Client: The target is a YecA family protein, with this sequence: MQAVLSPLQLSVSPAELHGALAGWIAGGGDANGGWLAKVLADDGLAQPEDDTFKALRDATLASMEDRELNFHLLLPDDDAAVDVRGNALFDWCRAFLGGFGLAAGPNPPLSEEGSEALEDLARLAMAEAESDGDEEDEAAFAEIEEFVRVAALLLHGDCALGPRHRKRLH

The starting minibinder is: MKKLSKKEIKKLIAEFKEMRKELKKELKNAPDEKDRREIFKILFDVIRQMFKIIGYFLPFLKR

Consultant: All structures and binding changes here are computed predictions, not measurements.

Client: The first design is Phe40→Trp/Leu43→Tyr, in the binder's second helix. Phe40 rests on the target's Leu69, Val150, Leu153 and Leu154, while Leu43 only grazes Leu69. What happens?

Consultant: Predicted affinity decreases sharply, so the starting design stays. Tyr43 meets target Val150 and hydrogen-bonds to Glu146, but Trp40 loses Leu154, and binder Leu27 leaves Leu69. Two larger rings may crowd this hydrophobic patch.

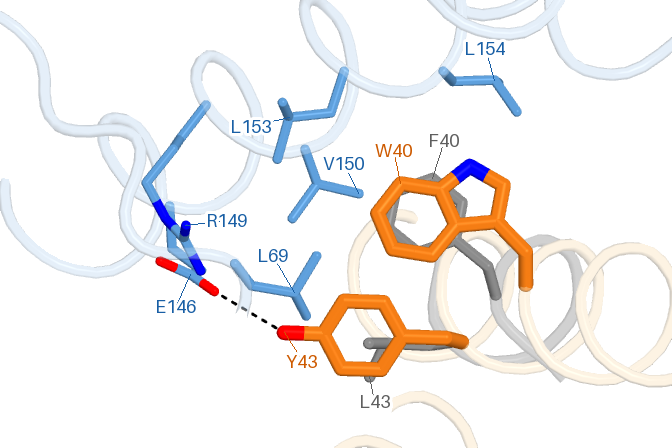
Phe40→Trp/Leu43→Tyr, with old side chains gray, new ones orange, and target residues including Leu69, Glu146 and Val150 blue. In every panel, a dashed line is a polar contact in that particular model; only those that persist from model to model count as bonds in the text.

Client: What about Phe60→Gln/Leu61→Met, in the binder's tail loop? Phe60 sits among target residues including Ala129, Phe141 and Ile144, with a backbone hydrogen bond to Glu130. Leu61 touches Phe90 and Leu124.

Consultant: The modelled interaction gets weaker, and both changes are dropped. Gln60 only skims the target, Met61 keeps just Leu124, and the tail's backbone bonds to Glu128 and Glu130 disappear. A polar amide probably cannot anchor the loop as the ring does.

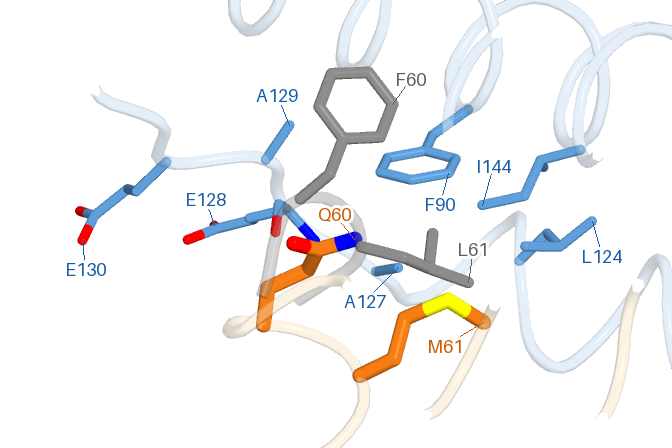
Phe60→Gln/Leu61→Met near target Phe90, Leu124 and Glu130, with the old binder laid onto the new pose.

Client: And Leu61→Tyr alone, where leucine meets the target's Phe90 and Leu124?

Consultant: Predicted affinity increases, making this the best design so far. Tyr61 keeps both partners and adds target Ala127 and Ile144, while binder Phe60 gains Gly86. The ring seems to fill space that leucine leaves empty.

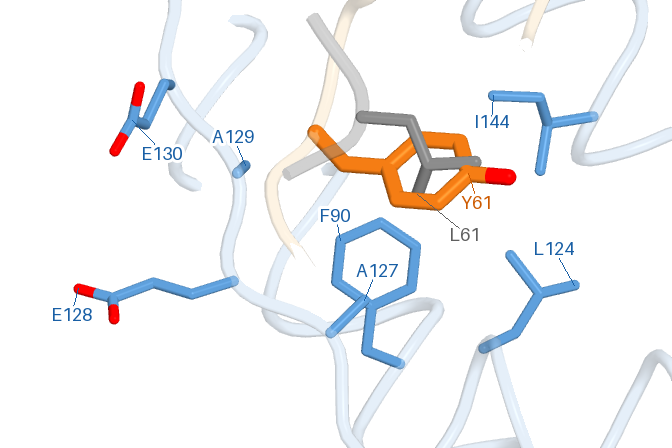
Leu61→Tyr among target Phe90, Leu124, Ala127 and Ile144.

Client: Next is Phe51→Leu/Phe60→Asn. Phe51, in the second helix, lies against target Asp120, Leu124, Ile144 and Phe147, and Phe60 occupies its site by Phe141.

Consultant: Predicted binding is greatly reduced, so neither is kept. Leu51 holds only Ile144 and Phe147, Asn60 makes little contact, and the tail again loses its backbone bonds. Removing two rings probably sacrifices much buried surface, though their shares cannot be separated here.

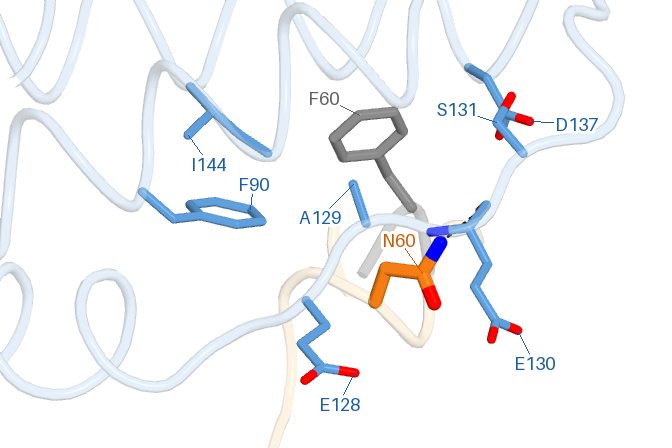
Phe60→Asn near target Phe90, Ala129, Glu130 and Ile144.

Client: How does Gly55→Glu/Lys62→His fare? Gly55, in the second helix, has no stable partner. Lys62, in the tail, forms a salt bridge with target Glu130 and a backbone bond with Glu128.

Consultant: The pair is predicted to strengthen binding, and both join Tyr61. Glu55 forms a salt bridge with target Arg123, while His62 keeps the backbone bond and hydrogen-bonds to Glu130. The new charge pair may help, as may replacing a flexible glycine in a helix, but neither change can take sole credit.

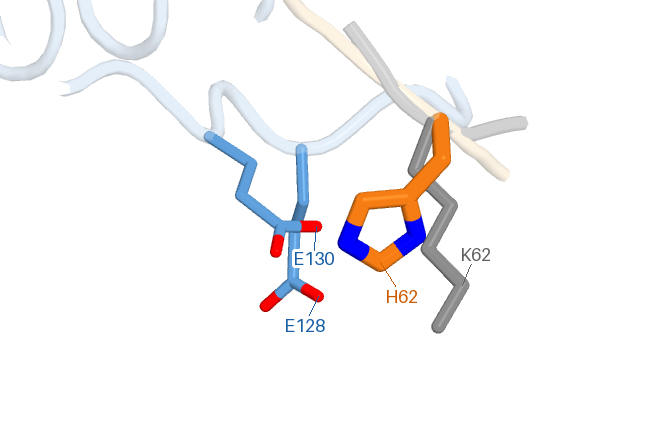
Lys62→His beside target Glu128 and Glu130.

Client: What of Phe40→Met/Arg63→Val? Phe40 covers the target patch around Val150, and the binder's terminal Arg63 leans on target Arg123.

Consultant: Predicted binding is about unchanged, so the best design so far stands. Met40 retains only Leu153, while Val63 meets target Met126 and Ala127. Gains at the tail could offset losses on the helix, or both changes could matter little.

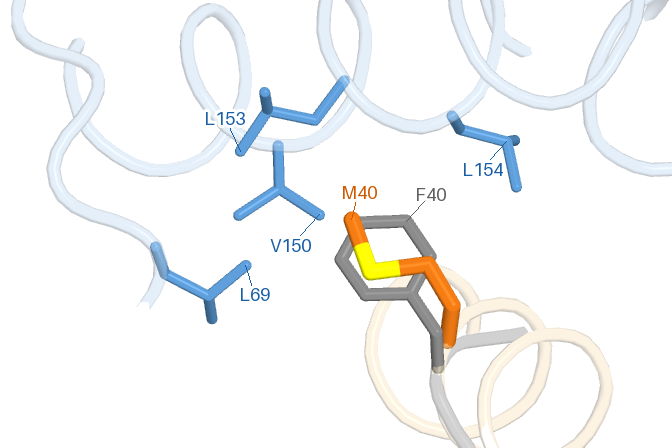
Phe40→Met with target Leu69, Val150, Leu153 and Leu154.

Client: Then comes Asp45→Leu/Phe51→Trp. Asp45, in the second helix, sits near the target's like-charged Glu113 and Glu116, and Phe51 contacts Asp120, Leu124, Ile144 and Phe147.

Consultant: Predicted affinity is lower, and the pair is discarded. Leu45 touches Glu113 and Trp51 keeps the same partners, but binder Ile54 loses Ile144 and Glu55 loses its salt bridge. The bulkier ring may displace its neighbours, outweighing any relief from charge repulsion.

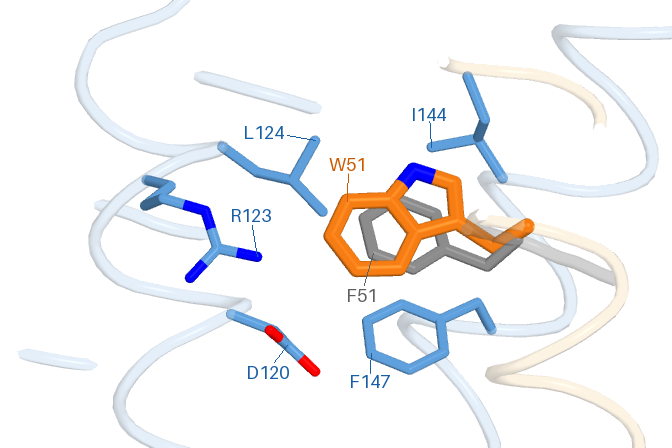
Phe51→Trp among target Asp120, Arg123, Leu124, Ile144 and Phe147.

Client: And Arg48→His/Tyr61→Trp? Arg48, in the second helix, lies on target Phe147 and forms salt bridges with Glu116 and Asp120. Tyr61 touches Phe90, Leu124, Ala127 and Ile144.

Consultant: The modelled interaction gets stronger, and both changes carry forward. His48 gives up the salt bridges but stays against Glu116 and Phe147 and hydrogen-bonds to Asp120. Trp61 has the same partners as tyrosine. Its larger ring may fill the site more fully, though the contacts alone do not explain the gain.

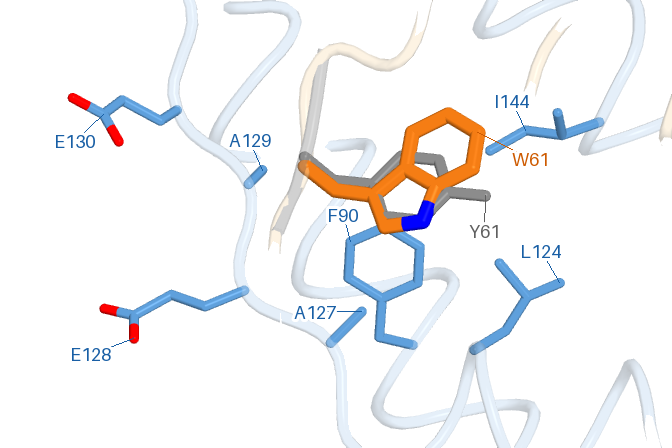
Tyr61→Trp among target Phe90, Leu124, Ala127 and Ile144.

Client: What does Phe51→Leu/Trp61→Tyr do? Both existing rings touch target Leu124 and Ile144, with Phe51 also on Asp120 and Phe147, and Trp61 on Phe90 and Ala127.

Consultant: It is predicted to weaken binding substantially and is set aside. Tyr61 keeps tryptophan's partners, but Leu51 loses Leu124 and Ile144. Leucine is probably too small to span the two target helices here.

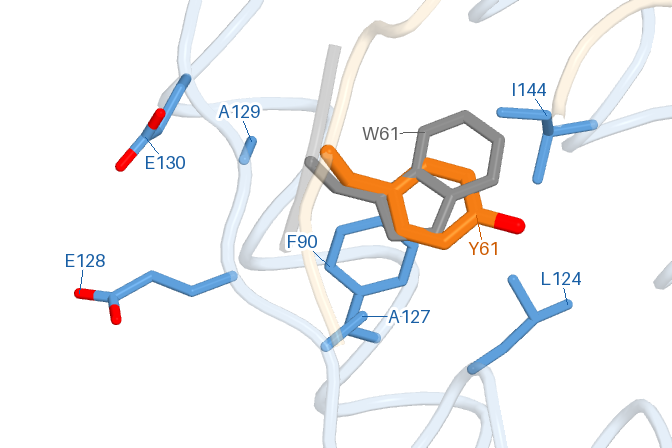
Trp61→Tyr beside target Phe90, Leu124, Ala127 and Ile144.

Client: How about Lys28→Arg/Trp61→Tyr? Lys28, in the first helix, just brushes target Glu68, and Trp61 fills the site between Phe90 and Ile144.

Consultant: Predicted affinity decreases, so neither is adopted. Arg28 is as marginal as the lysine, and Tyr61 now misses Ile144. The smaller ring looks the likelier cause.

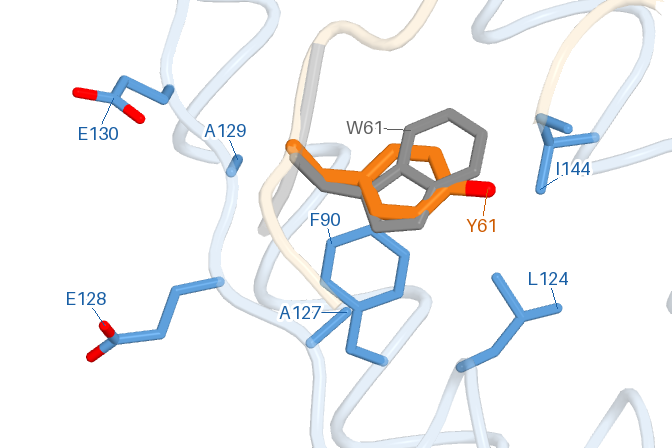
Trp61→Tyr with target Phe90, Leu124 and Ile144.

Client: Next, Lys28→Asp/Phe60→Trp. Lys28 has that faint contact with target Glu68, while Phe60 nestles among Gly86, Ala129, Asp137, Ala140, Phe141 and Ile144.

Consultant: Predicted binding is reduced, and the best design so far holds. Asp28 finds no lasting partner. Trp60 keeps the backbone bond and reaches target Val82 and Phe90, but leaves Ala140 and Ile144. This site may suit phenylalanine's shape better, although an acid near Glu68 could also contribute.

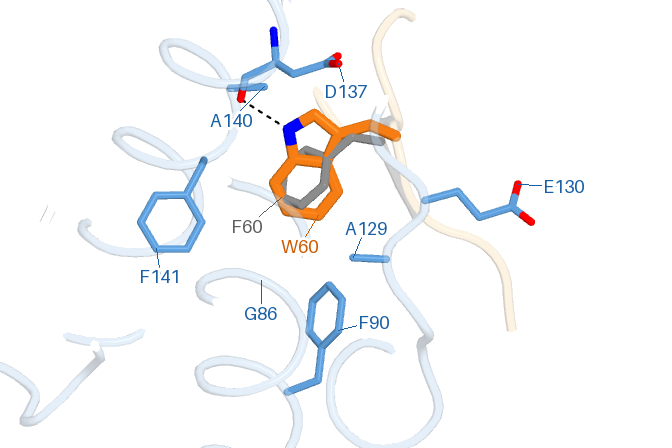
Phe60→Trp among target Gly86, Phe90, Ala140 and Phe141.

Client: What about Lys17→Arg/Glu18→Gln, in the first helix? Lys17 forms a salt bridge with target Glu143, and Glu18 has no consistent contact.

Consultant: There is no appreciable shift in predicted affinity, so the pair is left out. Arg17 makes the same bridge and Gln18 stays off the target. Either positive side chain seems to serve.

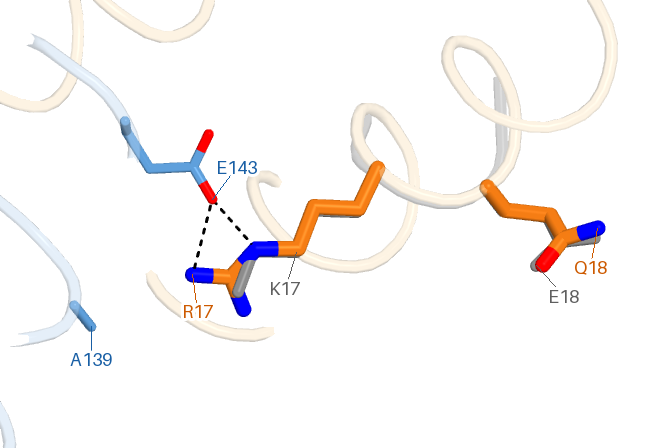
Lys17→Arg/Glu18→Gln near target Ala139 and Glu143.

Client: And Ile13→Leu/Arg37→Gln, one in each binder helix? Neither residue steadily touches the target in the best design so far.

Consultant: The modelled interaction stays much the same, and neither is retained. Leu13 remains clear of the target and Gln37 only grazes its His165, which suggests both positions are peripheral.

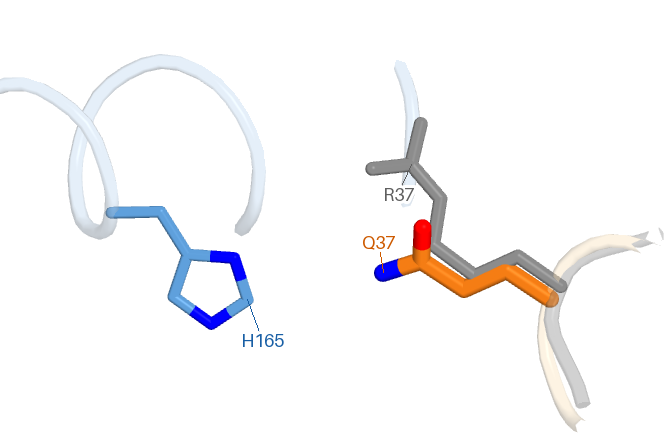
Arg37→Gln near target His165.

Client: What happens with Trp61→Tyr by itself, where tryptophan contacts target Phe90, Leu124, Ala127 and Ile144?

Consultant: Predicted affinity is lower, so Trp61 stays. Tyr61 loses Ile144 in this model, consistent with a less complete fit. This isolates the preference for tryptophan, and suggests that Lys28→Arg matters little in its pairing with Tyr61, whereas Phe51→Leu adds a penalty of its own.

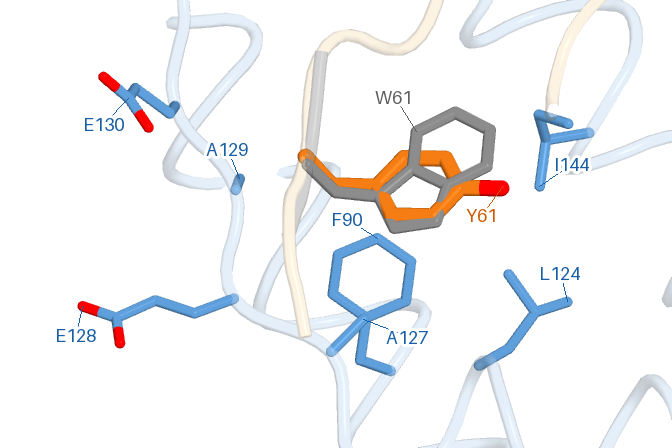
Trp61→Tyr near target Phe90, Leu124, Ala127 and Ile144.

Client: How does Leu27→Ile do? That first-helix leucine rests against target Leu69.

Consultant: Predicted binding is essentially unchanged, and leucine remains. Ile27 scarcely reaches Leu69, and binder Glu33 and Arg36 loosen their hold on target Arg67. This edge of the interface appears tolerant.

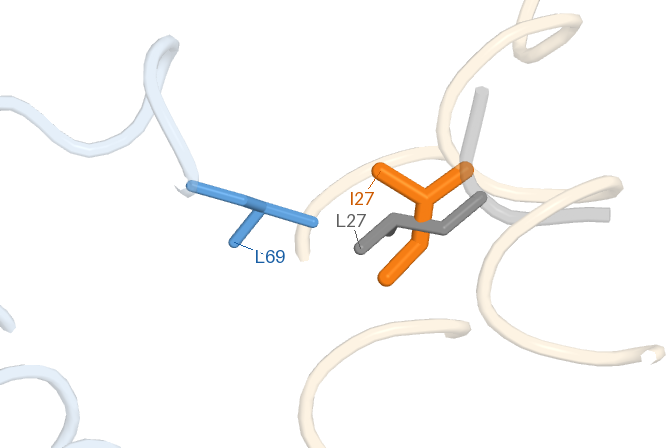
Leu27→Ile beside target Leu69.

Client: And Leu58→Ile, in the tail loop, where leucine lightly brushes target Ala140?

Consultant: Predicted affinity holds about level, so the change is not taken up. Ile58 settles against target Glu136 while binder Phe60 loses Gly86, probably an exchange of minor contacts.

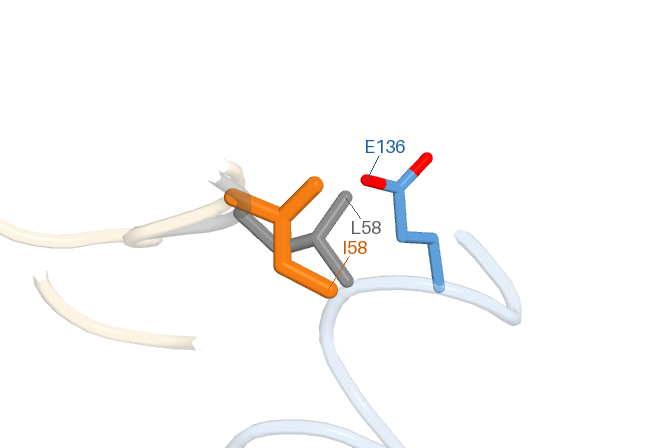
Leu58→Ile beside target Glu136.

Client: Which design is best overall?

Consultant: The one carrying Arg48→His/Gly55→Glu/Leu61→Trp/Lys62→His. Its predicted affinity is far higher than the starting design's, and its interface is modelled with confidence. Its sequence is: MKKLSKKEIKKLIAEFKEMRKELKKELKNAPDEKDRREIFKILFDVIHQMFKIIEYFLPFWHR

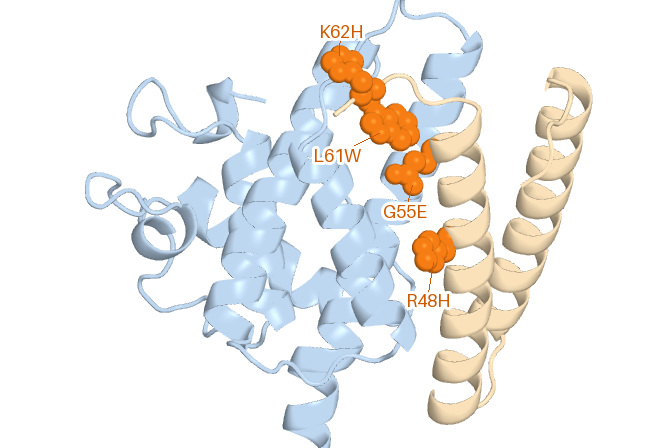
The whole final complex, with the target pale blue, the binder pale orange and side chains that differ from the start as orange spheres.

Client: So what does this target want from a binder?

Consultant: The predictions favor aromatic side chains sized to their sites. In the binder's tail, position 61 does best with tryptophan, then tyrosine, then leucine, against target Phe90 and Leu124. Phe60 appears to anchor the loop, whose backbone bonds to target Glu128 and Glu130.

The binder's second helix supplies a hydrophobic face of Phe40, Phe44, Ile47, Phe51 and Ile54, along the target helix bearing Phe147 and Val150. Phenylalanine is favored at 51, while the roles of 44, 47 and 54 rest on contacts alone. Around this core, binder His48, Glu55 and His62 offer polar partners to target Asp120, Arg123 and Glu130, though none is assessed alone. Positive side chains on the first helix meet target Glu136, Glu143 and Glu146.

The predictions argue against polar amides or tryptophan at binder position 60, leucine or tryptophan at 51, and enlarging 40 and 43 together, with the caution that these all come from paired changes. Mild substitutions at the edges leave predicted binding about where it is.